# A nanobody against the helix and strand surface of a HIT domain protein

The surface covered by this nanobody lies on a HIT domain-containing protein from the Microgenomates group. It spans a short helix and loop near the N-terminus, the strand that follows them, and one face of the C-terminal helix.

Target sequence: MVKDCIFCQEIEDIKHNKIDPFFVTELKTGYVSLGHNQYYRGYCLFISKIHASELHKLDSEFKKQFLIEMALVGEVIHTSFQPKKINIELLGNSHPHLHWHIIPRYKHDILPKIPVWNNSEFLKNKKRPSESQLNSLKKVLLYGFDTILKG

Starting nanobody: QVQLQESGGGLVQAGDSLRLSCAASGRTDIILTMGWFRQAPGKEREFVAASLVLPRYADSVKGRFTISRNNAKNTVYLQMNSLKPEDTAVYYCVALNFTIRSGGIRVSQVDYWGQGTQVTVSS

Modelled complex:
Amino acid sequence: MVKDCIFCQEIEDIKHNKIDPFFVTELKTGYVSLGHNQYYRGYCLFISKIHASELHKLDSEFKKQFLIEMALVGEVIHTSFQPKKINIELLGNSHPHLHWHIIPRYKHDILPKIPVWNNSEFLKNKKRPSESQLNSLKKVLLYGFDTILKG
Amino acid sequence: QVQLQESGGGLVQAGDSLRLSCAASGRTDIILTMGWFRQAPGKEREFVAASLVLPRYADSVKGRFTISRNNAKNTVYLQMNSLKPEDTAVYYCVALNFTIRSGGIRVSQVDYWGQGTQVTVSS
Repeated sequence: MVKDCIFCQEIEDIKHNKIDPFFVTELKTGYVSLGHNQYYRGYCLFISKIHASELHKLDSEFKKQFLIEMALVGEVIHTSFQPKKINIELLGNSHPHLHWHIIPRYKHDILPKIPVWNNSEFLKNKKRPSESQLNSLKKVLLYGFDTILKG
Repeated sequence: QVQLQESGGGLVQAGDSLRLSCAASGRTDIILTMGWFRQAPGKEREFVAASLVLPRYADSVKGRFTISRNNAKNTVYLQMNSLKPEDTAVYYCVALNFTIRSGGIRVSQVDYWGQGTQVTVSS
């Protein structure tokens, strides 16, 4: 485990079954969690199980599956929340451990045509969901995963 | 407020297959995880399988048992293949109002238990 990596610590917490109300599910190559700021409803992170700073540093088979699963998460979010668009972003300047931001964009959002990181309301006005709202979001997502993988 | 009803148990020969079903009723809106435990005579209840996006299995059943579900019917299934006499147990359906993050389900984590269905595997 990389000592100063917040995502490596998160993975260790998952292995020790620490309670995290934002955790949604494990996939083969990563973990799906709800973003703590639900300004964009259904915003999720998809966090690689492998600590790597770039896609090209991943083993070929893991990389293929990681990309497929990232697309799967995007499809589940789209089916579950019916946004106008999904933004899928691999950034990592502050935290280089590979993680995707998967962010639904809605027709009546403020400033719908700019990057989410340029929307000061998203950045300043965190919308931390209640436990009830989290459980609802998770149930919708888990139903979506079951439906798509089943079928 | 959640009721779990198992079915499909019975007496079979070693090597046979059996399929268990568990239908949930009542407040199914709060259920996030379903799964199976079993209890052999004179033993403690042990985890068998959990219906997660990546299903979880006890080592003793991995490769032989398959958990699946039908969300429209609030029903979970346990397909048990290549049954052995040591699989003889009462099988309990379980439900949780949260998602487990790692490993199997521990007894202390279970919010709702079914009544159980007997599976007996003879030599």

All structures here are predicted, and every outcome is computed from their interfaces rather than measured. Residues are numbered sequentially along each chain, without an antibody numbering scheme. Each step mutates the working design, the best so far, and is compared with it.

At the start, the binder's CDR1 meets target Lys139, while framework residues Arg69 and Asn71 reach Asp146 on the same helix. CDR2 covers target Thr25 to Lys28, with binder Arg56 forming a salt bridge to Glu26. CDR3 lies over the target's surface from Ile14 to Phe23.

## The CDR loops across the target face

Step 1 changes binder leucine 32 to threonine and serine 102 to glycine, and the pair ranks far lower. Leu32 originally rests against target Lys139, while Ser102 lies against Ile14 and Lys15 and hydrogen-bonds to Asn17 through its backbone. The variant cannot be placed reliably on the target. Lost nonpolar surface or a looser CDR3 could be responsible, but this step cannot separate them.

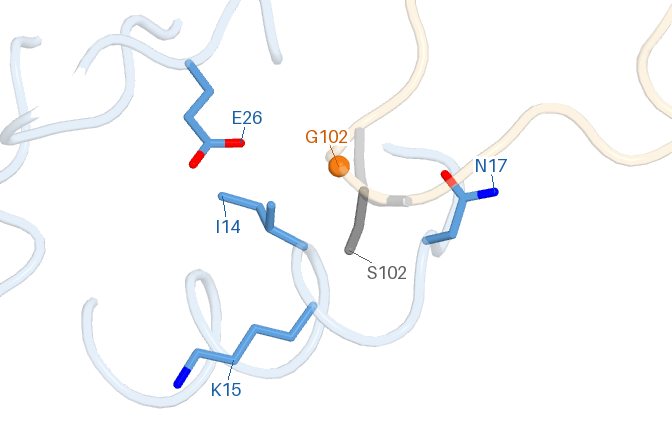
Serine 102 to glycine beside target Ile14, Lys15, Asn17 and Glu26, with the old side chain in gray, the new in orange and target residues in blue. These views use one predicted model apiece and draw its polar contacts as dashes; a bond that most other predictions lack is treated as absent in the text.

Step 2 changes leucine 54 to phenylalanine in CDR2, and predicted affinity is much lower. The leucine sits against target Glu26, Leu27 and Lys28, whereas the phenylalanine variant has no dependable bound position. The larger ring may be hard to accommodate in this version of the binder, so the starting sequence stays.

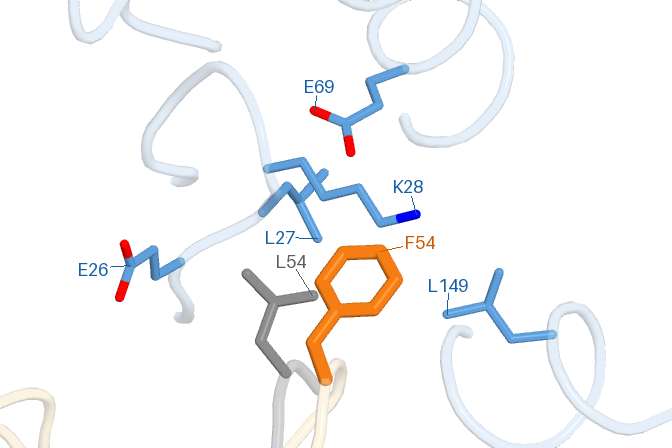
Leucine 54 to phenylalanine near target Glu26, Leu27, Lys28, Glu69 and Leu149.

## CDR3 and the flank of CDR1

Step 3, arginine 106 to serine with glutamine 109 to glutamate, comes out ahead in the prediction. Both original CDR3 residues only graze target Asn17, and neither replacement keeps a consistent contact. Binder Ser102, however, gains a hydrogen bond to the backbone of Ile14. A less positive loop may suit the nearby target Lys15 and Lys18, though neither mutation can be credited alone. Both enter the working design.

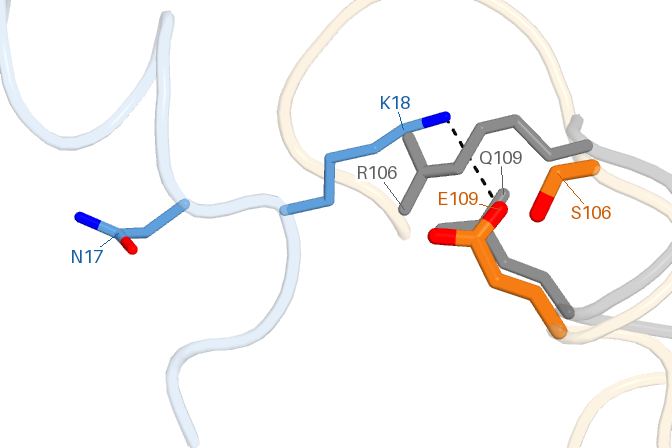
Glutamine 109 to glutamate and arginine 106 to serine near target Asn17 and Lys18.

In step 4, isoleucine 30 to serine makes the nanobody less likely to bind, by the model. The CDR1 isoleucine has no persistent contact with the target, and the serine merely brushes Lys139. These contacts do not explain the decline, and isoleucine is retained.

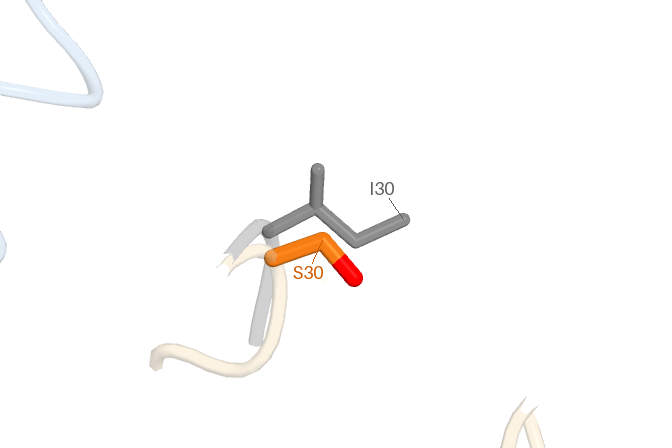
Isoleucine 30 to serine, with no target residue close enough to draw.

Step 5 mutates phenylalanine 98 to arginine and is computed to be favorable. The phenylalanine makes no lasting contact, while the arginine just reaches target Ile19, and binder Arg101 loses its packing against Lys18. A long polar side chain may suit this edge of CDR3, although so light a contact is thin evidence. Arg98 is carried forward.

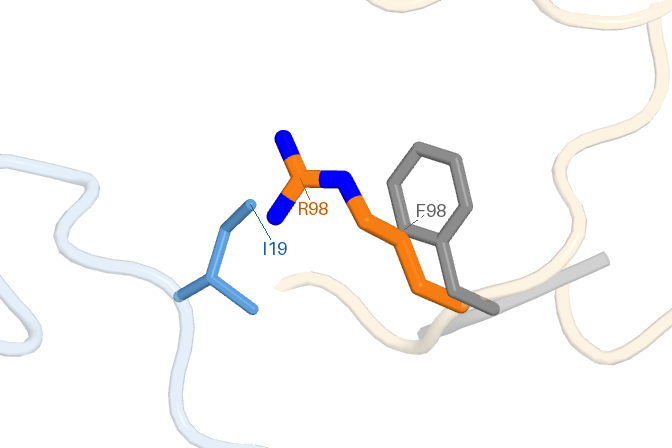
Phenylalanine 98 to arginine beside target Ile19.

Step 6, isoleucine 100 to proline, ranks lower. Either residue makes only glancing contact with target Phe23. Binder Thr99 gains a hydrogen bond to the backbone of Val24, and Arg101 gains contacts with Asn17 and the backbone of Lys18. Proline's restricted backbone may cost more than these additions return, and the mutation is dropped.

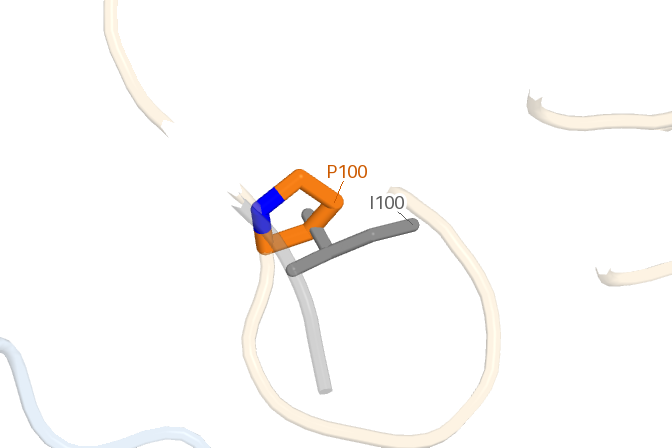
Isoleucine 100 to proline, with no target residue within drawing range.

## CDR1 at the helix and CDR2 at the strand

Step 7 changes isoleucine 31 to asparagine, and the variant falls far behind in the prediction. Ile31 hydrogen-bonds to target Lys139 through its backbone, but with asparagine the complex becomes uncertain. Since asparagine has the same backbone atoms, the nonpolar side chain probably helps position CDR1. Isoleucine stays.

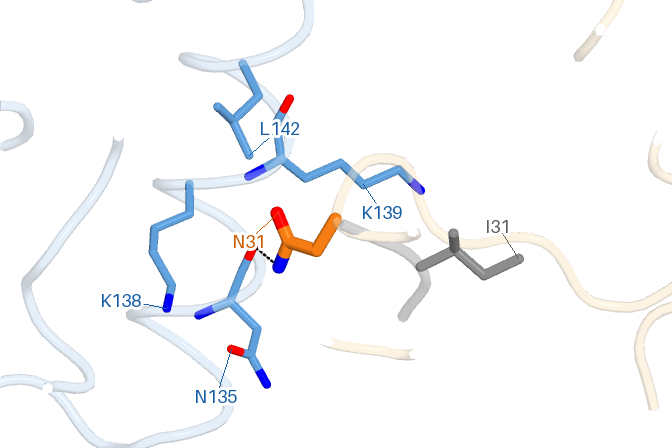
Isoleucine 31 to asparagine near target Asn135, Lys138, Lys139 and Leu142.

Step 8 returns to leucine 54 to phenylalanine, and predicted affinity is higher. The ring keeps leucine's contacts with target Leu27 and Lys28, gives up Glu26 and reaches Leu149, giving it a nonpolar partner on the helix. Binder Ser102 now hydrogen-bonds to Glu26 through both backbone and side chain, while Arg56 loses its salt bridge and Arg101 leaves Phe23.

Phe54 joins the working design. Only the CDR3 mutations at 98, 106 and 109 distinguish this variant from that of step 2, which suggests that they permit an arrangement in which the ring fits.

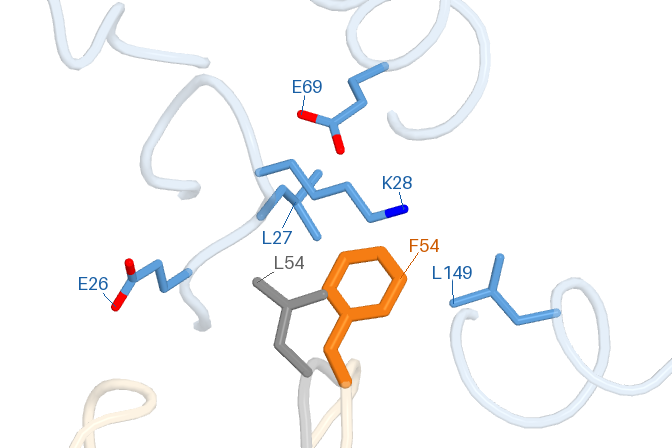
Leucine 54 to phenylalanine among target Glu26, Leu27, Lys28, Glu69 and Leu149.

## CDR3 and CDR1 beside the target's loop and helix

Step 9, asparagine 97 to lysine, is computed to be unfavorable and is set aside. Neither residue engages the target consistently, so the contacts offer no explanation.

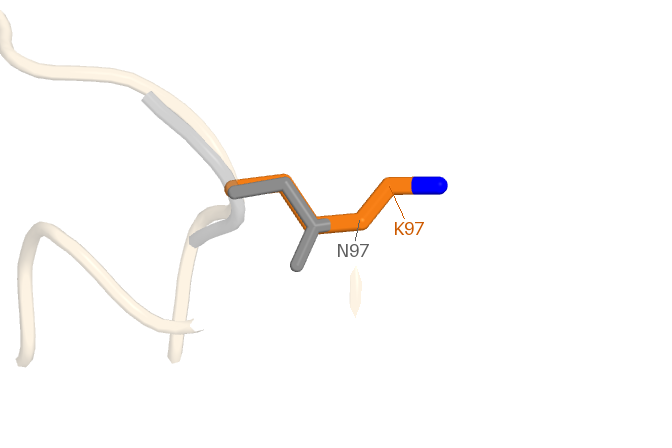
Asparagine 97 to lysine, with no target residue near enough to show.

Step 10 combines arginine 98 to glycine with serine 102 to glycine, and ranks far lower. In the working design, Arg98 rests against target Ile19 and Ser102 hydrogen-bonds to Glu26. The variant lacks both side chains and finds no reliable placement. The glycines may also make CDR3 too flexible, but their separate effects are unknown.

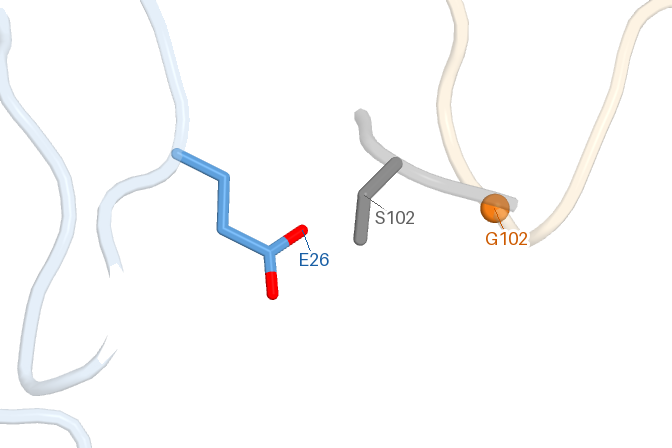
Serine 102 to glycine beside target Glu26, with the variant laid onto the earlier design's pose.

With leucine 32 to threonine alone, in step 11, the nanobody is much less likely to bind, by the model. Leu32 now lies against target Lys138 as well as Lys139, and the threonine variant has no well-defined complex. Lysine has a long hydrocarbon stem, which leucine probably covers better than the shorter, more polar threonine. This mutation could also account for step 1.

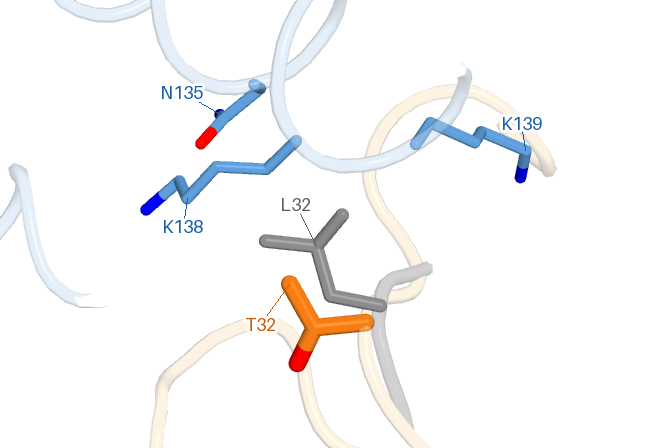
Leucine 32 to threonine near target Asn135, Lys138 and Lys139, superposed on the earlier design's pose.

Step 12 pairs arginine 98 to lysine with threonine 99 to phenylalanine, and predicted affinity drops sharply. Before the change, Arg98 contacts target Ile19, and Thr99 nestles against Phe23 and Val24 while hydrogen-bonding to the Phe23 backbone. Afterward the binding geometry is unresolved. Phenylalanine lacks the hydroxyl and may crowd the site, but the lysine could also contribute.

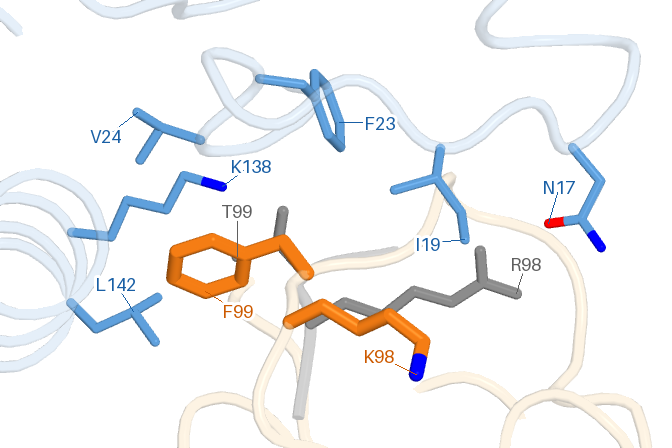
Threonine 99 to phenylalanine and arginine 98 to lysine near target Asn17, Ile19, Phe23, Val24, Lys138 and Leu142.

Step 13, arginine 98 to leucine, also comes out far behind in the prediction. Arginine's contact with target Ile19 gives way to an uncertain complex, so a nonpolar side chain is apparently not enough. Phenylalanine was tolerated here earlier, and the binder may have come to depend on arginine's reach or polar tip as the interface shifted. The working design remains that of step 8.

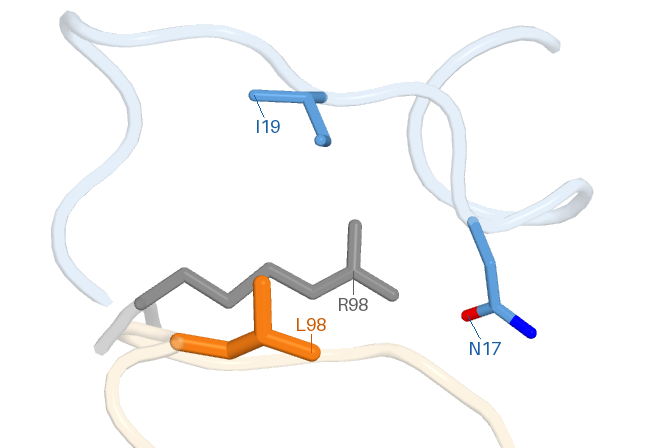
Arginine 98 to leucine beside target Asn17 and Ile19.

## CDR2 and the rim of the interface

Step 14 changes phenylalanine 54 to proline and is computed to be strongly unfavorable. The ring lies against target Leu27, Lys28 and Leu149, whereas the proline variant cannot be positioned with confidence. Proline has less reach than leucine or phenylalanine and may distort CDR2. Phe54 is kept.

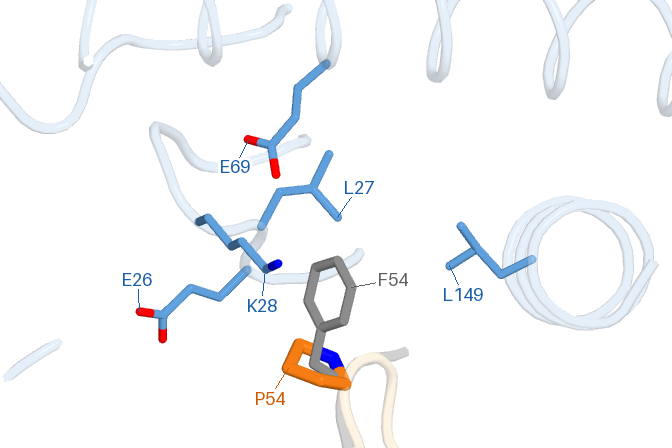
Phenylalanine 54 to proline near target Glu26, Leu27, Lys28, Glu69 and Leu149, overlaid on the earlier design's pose.

Step 15, arginine 56 to tryptophan with valine 107 to glutamate, ranks far higher. Neither position holds a consistent target contact before or after, as Arg56 has already lost its salt bridge. Elsewhere, binder Arg98 gains a hydrogen bond to the backbone of target Asn17, and Ser102 settles against Glu26. The effect may be indirect, through loop shape or reduced positive charge, and cannot be assigned to either mutation. Both are kept.

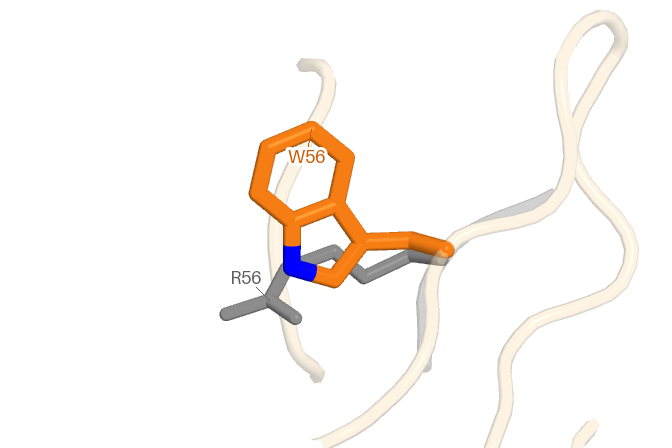
Arginine 56 to tryptophan, with no target residue close enough to appear.

## The assembled interface

The design from step 15 is the best overall, with a confidently modelled interface and a predicted affinity far above the start. It carries Phe54, Trp56, Arg98, Ser106, Glu107 and Glu109.

Final nanobody: QVQLQESGGGLVQAGDSLRLSCAASGRTDIILTMGWFRQAPGKEREFVAASLVFPWYADSVKGRFTISRNNAKNTVYLQMNSLKPEDTAVYYCVALNRTIRSGGISESEVDYWGQGTQVTVSS

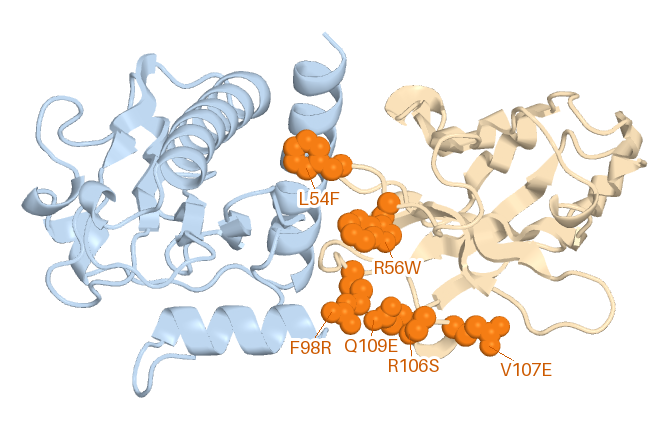
The final complex, with the target in pale blue, the binder in pale orange and side chains that differ from the start as orange spheres.

Along the target's C-terminal helix, the predictions favor nonpolar side chains at binder positions 31 and 32, with Leu32 covering Lys138 and Lys139. The backbones of binder Thr28 and Ile31 hydrogen-bond to Lys139, and framework Arg69 and Asn71 meet Asp146, although Thr28 and the framework residues are never varied.

Around the strand, the favored design sets binder Val53 against target Thr25 and Phe145, and a large nonpolar residue at 54 against Leu27 and Lys28. Phenylalanine is preferred there only with the altered CDR3. That loop offers Arg98 to target Asn17 and Ile19, and Arg101 to Ile14 and Asn17. Its small polar Thr99 and Ser102 hydrogen-bond to Phe23 and Glu26 respectively, and an acidic rim contributes a hydrogen bond from Glu109 to Asn17.

The predictions disfavor smaller polar residues at binder positions 30 to 32, proline at 54 or 100, lysine at 97 and leucine at 98. Glycine at 98 or 102, lysine at 98 and phenylalanine at 99 also appear best avoided, though that evidence comes only from paired mutations.